Mutating a minibinder against a LysR-type protein

The starting design was a 76-residue minibinder with a helical, arginine-rich front portion followed by four strands. It had no reliably predicted position on its target, an HTH LysR-type domain-containing protein.

Target sequence: MDRFQEMQVFISVAQEQGFAAAARRLGLSAPSVTRAVAALEQRIGTPLLTRTTRNVLLTEAGQRYLEDSRRILAELQDAEASAAGIHALPRGPLTITAPVLFGELFVTPLMVDYLQRFTEVSINALLVDRVVNMLEEGVDVAVRIGELPDSGQHAMRVGEVRRVVCAAPAFLARHGRPRHPQELRQATVIAPSSIGQSKSWLFDDAGTPLSVRAEPRLVVTANQAAINAACRGLGLTRVLSYQVADKVAAGELEIVLAEYELAPLPIHVVYQGGRKASARVRSFVDFAVQALREHPALQP

Starting design: RRRRRRLTRRTKRRAERFLRRFLRRHKLILVTFKLAKFDDGEVFAAFLTNQNGNSSDVVIYVDDDGSFELELNADY

This is the structural model for those sequences.
């Protein structure tokens, strides 16, 4: 049995959580499946599976090898399809990253729709508000907010976002509407961590950047928590426009100081490989770009 | 609270050198670097990114003794 067959057998045993079920799925004898996994483990020099009385479980090495072997087999199939002059079907594991709320609001629905259409693909989604190094963390596709540097990465613009100040209408009725960013120095403010733990907020005052120091009454590490506190009338917060678009449309939050906003930030879908990207990467990028460009919250 | 109220061209060059050392250490790229108002004084504002497209807003304060304080405003 060759290496690729051993890998396929291992993947099936892990997926079915059993040797007999994998044997049935592959059309192999149970002894052949057992020998293939044993040969693979012997060649690698470590167990990939453990077997209890009733269970077949992956080791830590087994979990990493499962992910890598699925990727290797998908890349082999892509190479063979390319050599044959046919389009490869999207398959194998895909890793994506996006900001937390962007991912929850816009990427999750499109991931569901994509996976229902492309049944041979699986997605690992890293939804974080931190800097992610795509190569070091094995990320295939990323949503990025902000100007991109000149680089070898391929990027598709999908929209833009504003940095907005908002508060509940009841708060504004009780405490007044600020007419200038300097008034934030005396106002109750809520500072989310995704904008930094800075007490200073940047604005554009007729073409001149303006930094205003506010003493936040509430500092939170999650943007949604800041939004929730603002909706309950605690004070003003500064967030990204897409994060509050539904609350603004519903009248739960109101944007203020709009004439002092910094320039909008672009939103891109970034990916590796360009024209040489795998079928799963290219199909996901095309799907995501189309879905995101149609979303009115992400457009001017 | 020992901030300079007015910043000179020489101070801007010094702040830019300070910022560029920070950029090299963290593998960041300067996109914009401008003088900004702060209360009745001045600061510097910068927009930074990395080669993978992550971005940050920063403010650079200048203390009376000429030292610099960098404050991360937001990550994107």
């Amino acid at each position: 049995m060759d290496r690729f067959q051993e890998m396929q057998v291992f993947i099936s045993v892990a997926q079915e959580q059993g040797f007999a079920a994998a044997a049935r799925r592959l059309g192999l004898s149970a002894p052949s499946v057992t020998r293939a996994v044993a040969a693979l483990e012997q060649r690698i020099g470590t167990p990939l599976l453990t077997r209890t009385t009733r269970n077949v479980l992956l080791t830590e090495a087994g979990q990493r090898y499962l992910e890598d072997s699925r990727r290797i087999l998908a890349e082999l199939q892509d190479a063979e399809a390319s050599a044959a002059g046919i389009h490869a079907l999207p398959r194998g594991p895909l890793t994506i990253t996006a900001p937390v709320l962007f991912g929850e609001l816009f990427v999750t629905p499109l991931m569901v729709d994509y996976l229902q259409r492309f049944t041979e693909v699986s997605i690992n989604a890293l939804l974080v508000d931190r800097v992610v190094n795509m190569l070091e963390e094995g990320v295939d596709v990323a949503v990025r907010i902000g100007e991109l540097p000149d680089s070898g990465q391929h990027a598709m613009r999908v929209g833009e976002v504003r940095r907005v100040v908002c508060a509940a209408p009841a708060f504004l009725a009780r405490h007044g509407r600020p007419r200038h960013p300097q008034e934030l120095r005396q106002a109750t403010v809520i500072a989310p961590s995704s904008i930094g733990q800075s007490k200073s907020w940047l604005f554009d005052d007729a073409g001149t950047p303006l930094s205003v120091r506010a003493e936040p009454r509430l500092v939170v590490t999650a943007n949604q928590a800041a939004i929730n506190a603002a909706c309950r009338g605690l004070g003003l917060t500064r967030v990204l426009s897409y994060q509050v678009a539904d609350k603004v449309a519903a009248g739960e939050l109101e944007i203020v100081l709009a004439e002092y906003e910094l320039a909008p930030l672009p939103i891109h879908v970034v990916y590796q490989g360009g024209r040489k990207a795998s079928a799963r990467v290219r199909s996901f990028v095309d799907f995501a770009v189309q879905a995101l460009r149609e979303h009115p919250a992400l457009q001017p | 609270r020992r901030r300079r109220r007015r910043l000179t061209r020489r101070t801007k060059r010094r702040a830019e050198r300070f910022l560029r050392r920070f950029l090299r250490r963290h593998k960041l790229i300067l996109v914009t670097f401008k003088l900004a108002k702060f209360d009745d004084g001045e600061v510097f504002a910068a927009f930074l990114t990395n080669q993978n497209g992550n971005s940050s807003d920063v403010v650079i304060y200048v203390d009376d003794d000429g030292s610099f304080e960098l404050e991360l405003n937001a990550d994107y």

All structures were modelled, and every verdict on binding came from a prediction of the interface, not a measurement. Each variant was compared with the baseline, the best design up to that point.

V58F and L72R, in the binder's third and fourth strands, were disfavored by the calculation. Neither the added aromatic bulk nor the positive charge produced a dependable pose, so no contacts could explain the result.

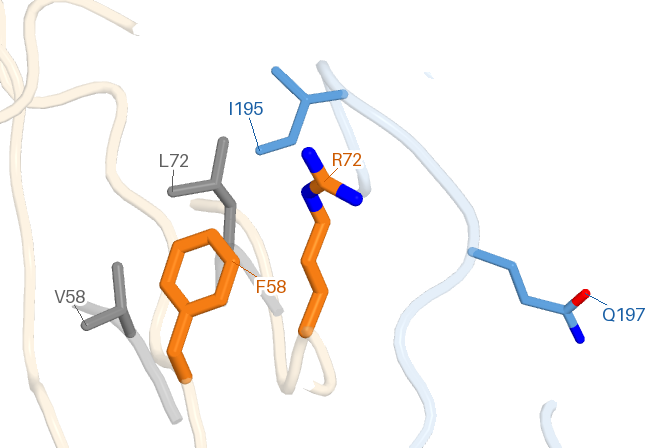
V58F and L72R near target I195 and Q197, with old side chains gray, new ones orange and target residues blue. In every panel, a dashed line is a polar contact in that particular model; the text counts only contacts that most of the models share.

D39N, E71R and A74L together were predicted to be damaging. They neutralized a loop acid, reversed a fourth-strand charge and enlarged a loop alanine, leaving placement uncertain.

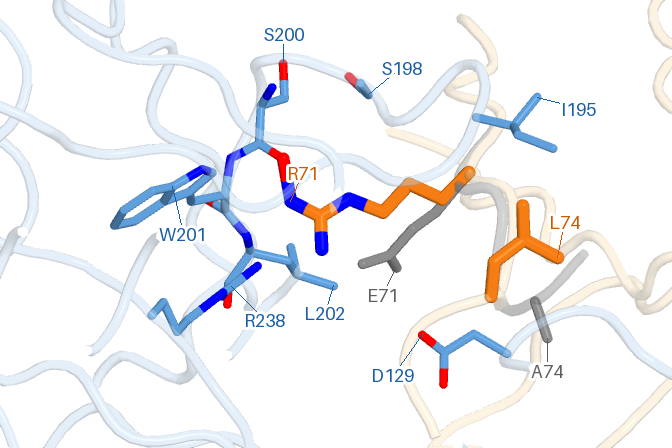
E71R and A74L near target S200 and R238, with the old binder overlaid on the new pose.

N52F with N73R was expected to reduce affinity. A loop amide became aromatic and a strand amide cationic, and the binder remained unplaced.

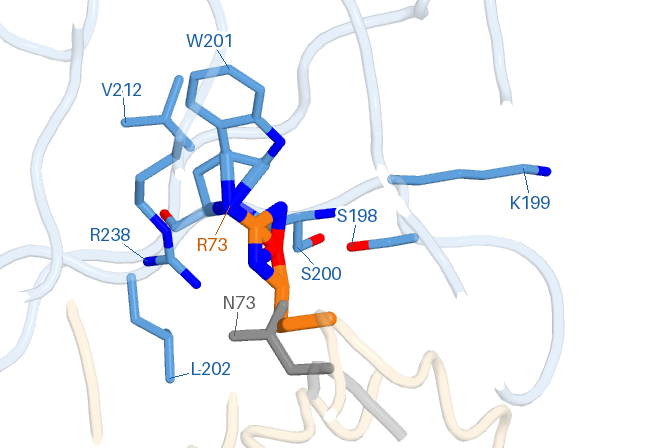
N73R near target S198, S200 and R238.

The calculation disfavored A36L with N52Q. Lengthening these first-strand and loop side chains gave no trustworthy interface.

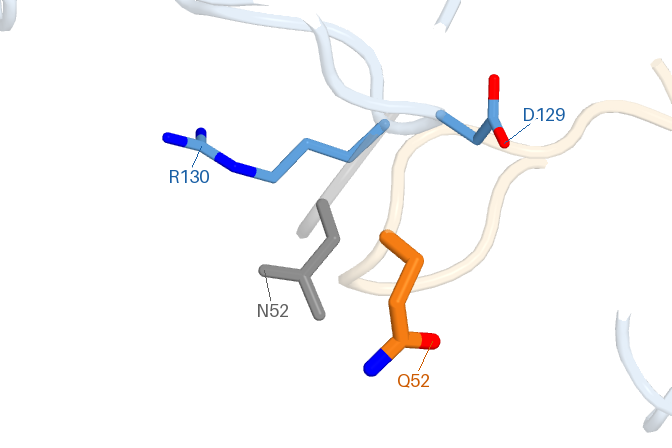
N52Q near target D129 and R130, with the old binder overlaid on the new pose.

F47K, L72P and N73D were predicted to be damaging. Proline lacks the backbone NH used in strand pairing, but without a settled pose the cause stayed unknown.

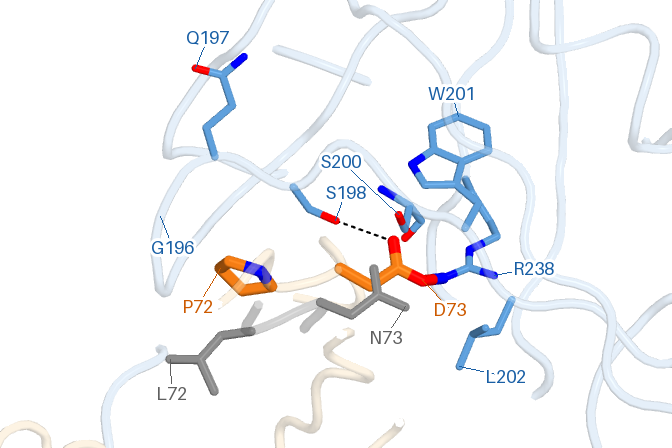
N73D and L72P near target Q197, S200 and R238.

For L35F with D57W, lower affinity was expected. Aromatic rings in the first and third strands did not establish a docking site.

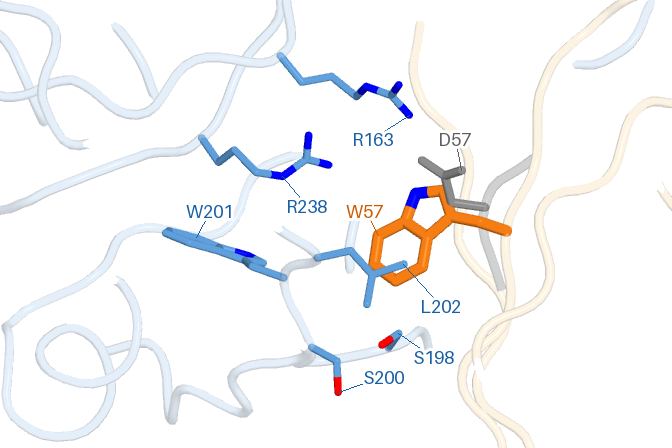
D57W near target R163, L202 and R238.

N52Q with Y76F was disfavored by the calculation. Extending the loop amide and removing the last residue's hydroxyl left the pose unresolved.

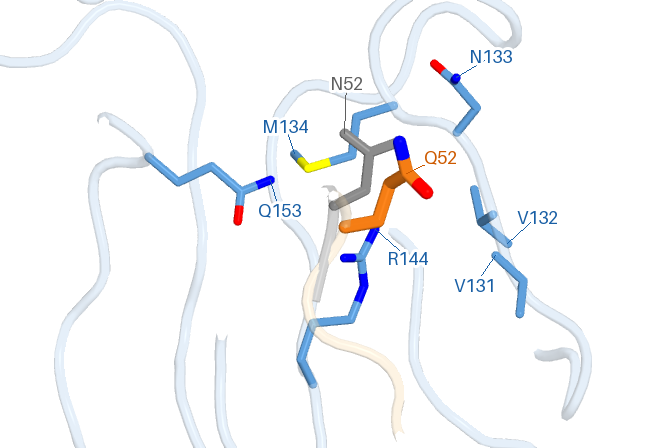
N52Q near target V131, V132 and R144.

R3Q and N54D were predicted to be damaging. Both lowered the net positive charge, and the binder still lacked a convincing position.

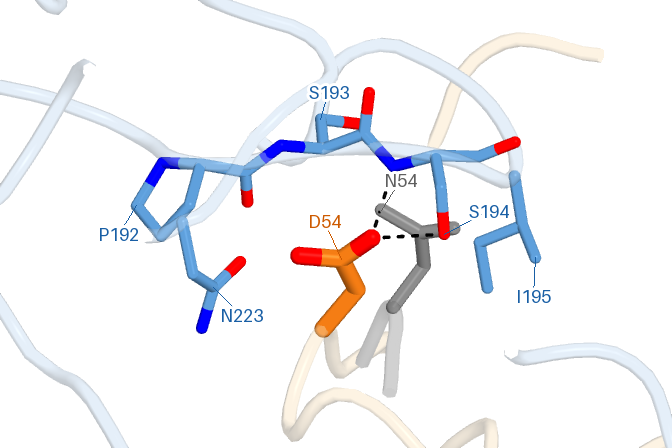
N54D near target S194 and N223, with the old binder overlaid on the new pose.

A36S, K37E and N73S were expected to reduce affinity. The serines and the first-strand charge reversal yielded no interpretable contacts, and the starting design remained the baseline.

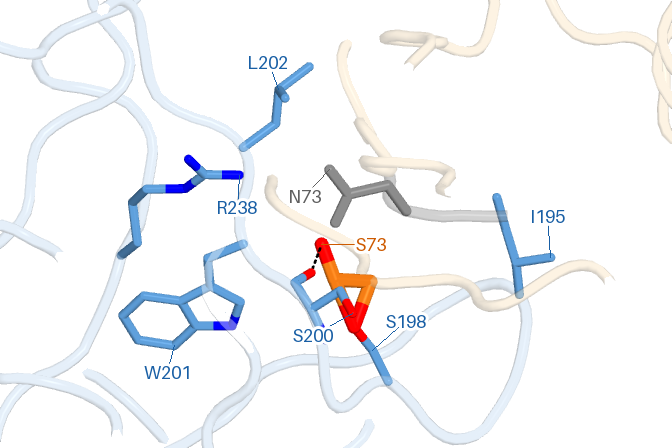
N73S near target S198, S200 and L202.

E71D and L72Y, neighbors in the fourth strand, were predicted to be highly advantageous. A confident pose emerged, in which binder D71 rested against target S200, hydrogen-bonded to it and formed a salt bridge with R213. Binder Y72 lay against target I195. The shorter acid may have suited the spacing of the serine and arginine, although neither mutation was tested alone. This became the baseline.

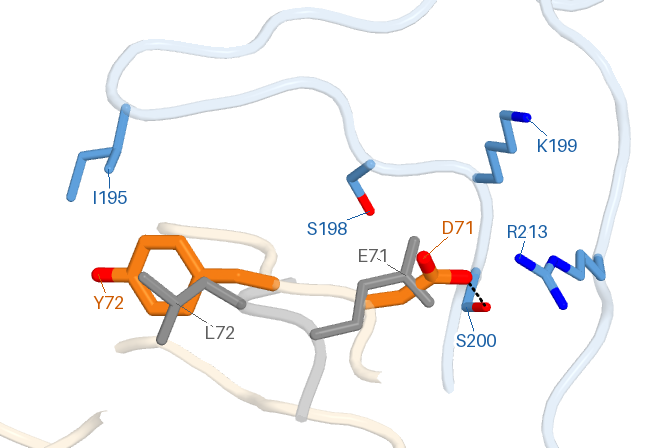
E71D and L72Y near target I195, S200 and R213.

The calculation favored S55A with A74R, and both were kept. In the third strand, A55 preserved the serine's contact with target L265, a reasonable partner for a methyl group, but lost its backbone hydrogen bond with I145. Loop position 74 went from brushing target S194 and I195 to brushing D129, K199 and T221. Binder N73 traded packing on S198 for a hydrogen bond to K199, while Y76 lost its packing on R130 and its backbone bond to Q243. These mixed changes did not clearly explain the gain.

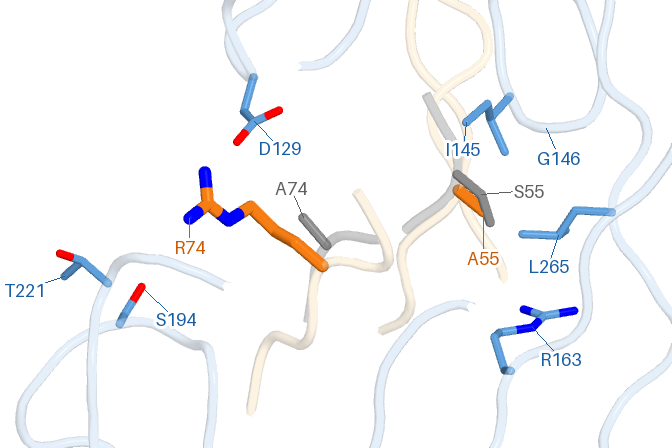
S55A and A74R near target D129, I145 and L265.

K37L with D71A was expected to reduce affinity sharply. Binder K37 had formed a salt bridge with target D205, lain against T208 and L210, and paired through its backbone with P209 and S211. Binder D71 had engaged S198, S200 and R213. With both charges gone, the pose became unreliable again, suggesting that at least one was an anchor. The baseline stood.

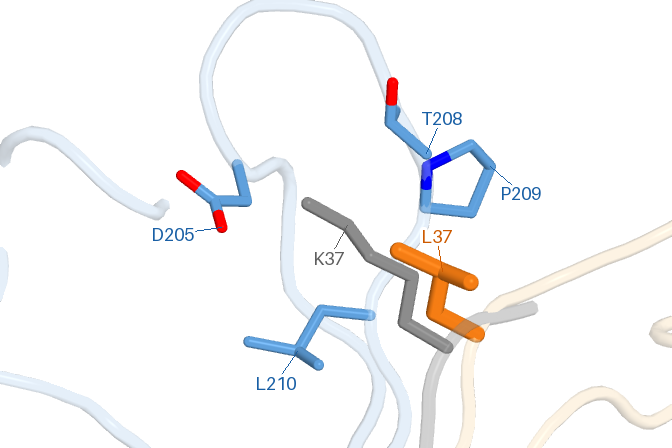
K37L near target D205, T208, P209 and L210.

A36G, D39A and Y61F were predicted to be advantageous and were carried forward. First-strand G36 only grazed target T208 and P209, where alanine had packed on the proline. Loop residue A39 gave up the salt bridge to R185, merely skimming Q182 and S211. Third-strand F61 stayed against R213, but no longer packed on S200 or hydrogen-bonded to S200 and S211.

Elsewhere, binder K34 bonded to the backbone of target G207, A45 met P209, and R3 approached the like-charged R213. Binder N73 lost its bond to K199, and D75 left R163. Trimming the side chains may have let the sheet settle differently, but the contacts alone did not account for the improvement.

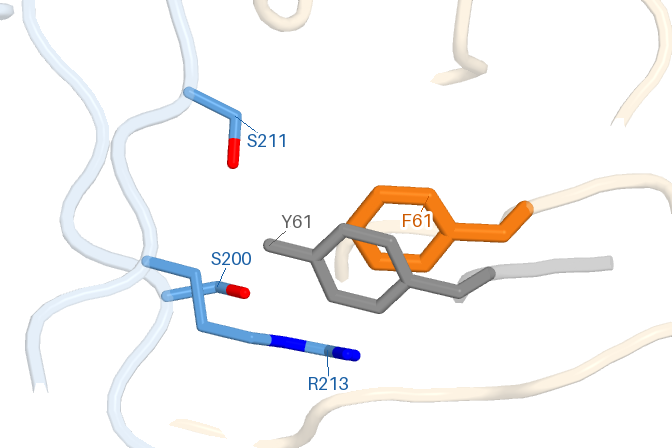
Y61F near target S200, S211 and R213.

F22W with N50D was expected to enhance affinity and became the baseline. Helix position 22 made no consistent target contact with either ring. Second-strand D50 rested against target V131, where asparagine had only brushed V131 and P149. Binder R74 gained a hydrogen bond to the D129 backbone and D75 returned to R163, while I29 left P149 and N73 lost a bond to the S200 backbone. Because valine offers an acid no polar partner, the benefit may have come from repositioning.

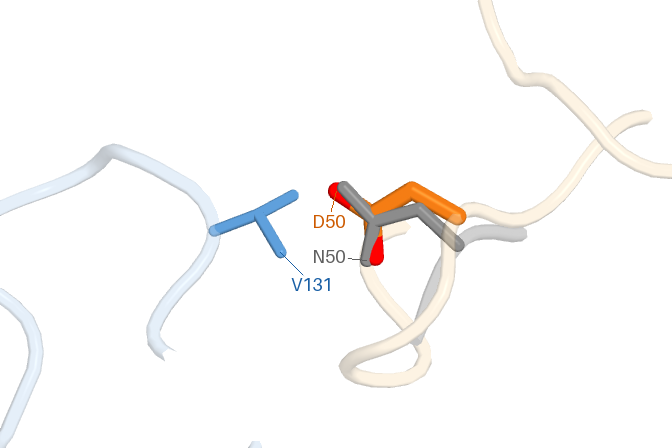
N50D near target V131.

G53R and Y72F were disfavored by the calculation and dropped. Third-strand G53 had skimmed the target from I145 to P149. The arginine packed against R144, L148, A155 and H268 and paired through its backbone with I145 and G146. Position 72 stayed peripheral, shifting from Q197 and S198 to K199. Binder N52 and A55 gained backbone bonds to R144 and I145, respectively, and V59 met S200. However, D50 and N52 left V131, and R74 lost its D129 bond. The new contacts may have come at the expense of a better seating.

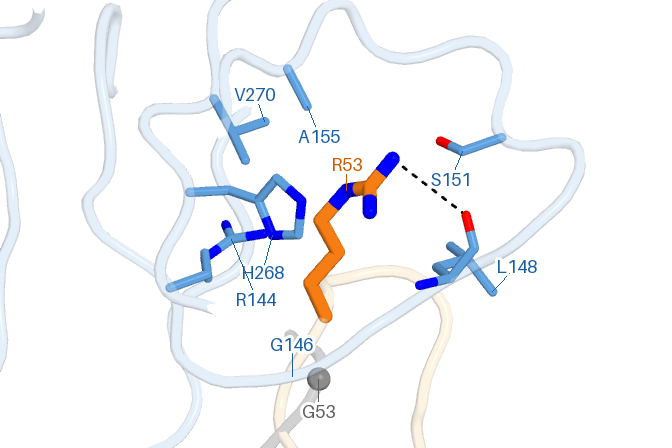
G53R near target R144, L148, A155 and H268.

F61W, R74W and D75E were predicted to be severely damaging and were not kept. W61 still lay on target R213, but W74 exchanged the arginine's bond to the D129 backbone for one from its own backbone to Q197. E75 kept the R163 contact and reached L240 and L265, yet lost the salt bridge to R238. Trading a charge partner for hydrophobic neighbors was plausibly costly. Binder F47 also left P209, and D50 and N52 left V131. Renewed I29 packing on P149 and backbone bonds from Q51 to Q153 and N52 to R144 apparently did not compensate.

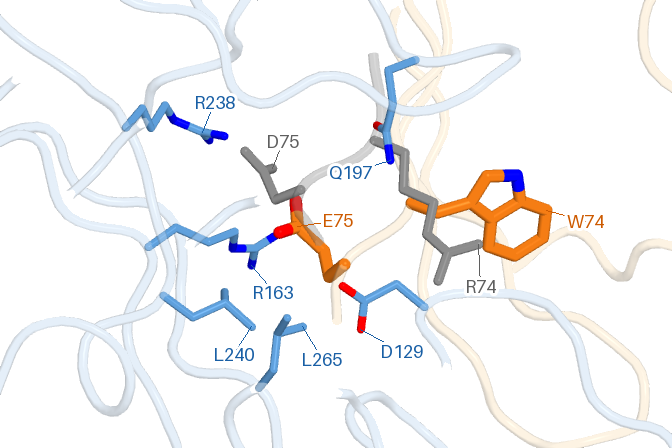
D75E and R74W near target D129, R238 and L240.

The best design carried F22W, A36G, D39A, N50D, S55A, Y61F, E71D, L72Y and A74R. It had a confidently modelled interface and was predicted to be far better than the start.

Final design: RRRRRRLTRRTKRRAERFLRRWLRRHKLILVTFKLGKFADGEVFAAFLTDQNGNASDVVIFVDDDGSFELDYNRDY

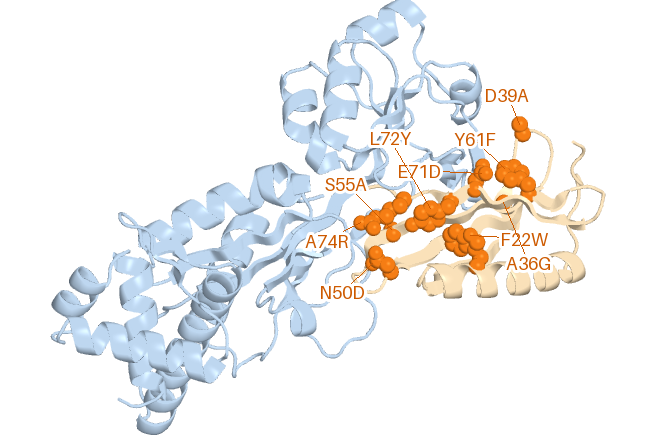
The final complex, with the target pale blue, the binder pale orange and side chains changed from the start as orange spheres.

Overall, the predictions favored a binder sheet paired with the target's strand at P209 and S211, with complementary charges alongside: binder K37 against target D205, E69 and D71 against R213, and D75 against R238. The short acid at 71 also hydrogen-bonded to S200. Nonpolar binder residues A45, F47 and V59 covered the patch around target L202 and P209, while F38 and F61 lay against R213 and a small A55 met L265.

The favored design also kept polar D50 and N52 on target V131, R74 bonded to the D129 backbone, and Y76 bonded to S194, N223 and Q243. The predictions argued against removing the charges at 37 and 71 together, and against bulkier combinations at 53 or at 61, 74 and 75, both of which lost the V131 and D129 contacts. Since mutations always came in groups, these preferences applied to combinations, and each residue's role remained an inference.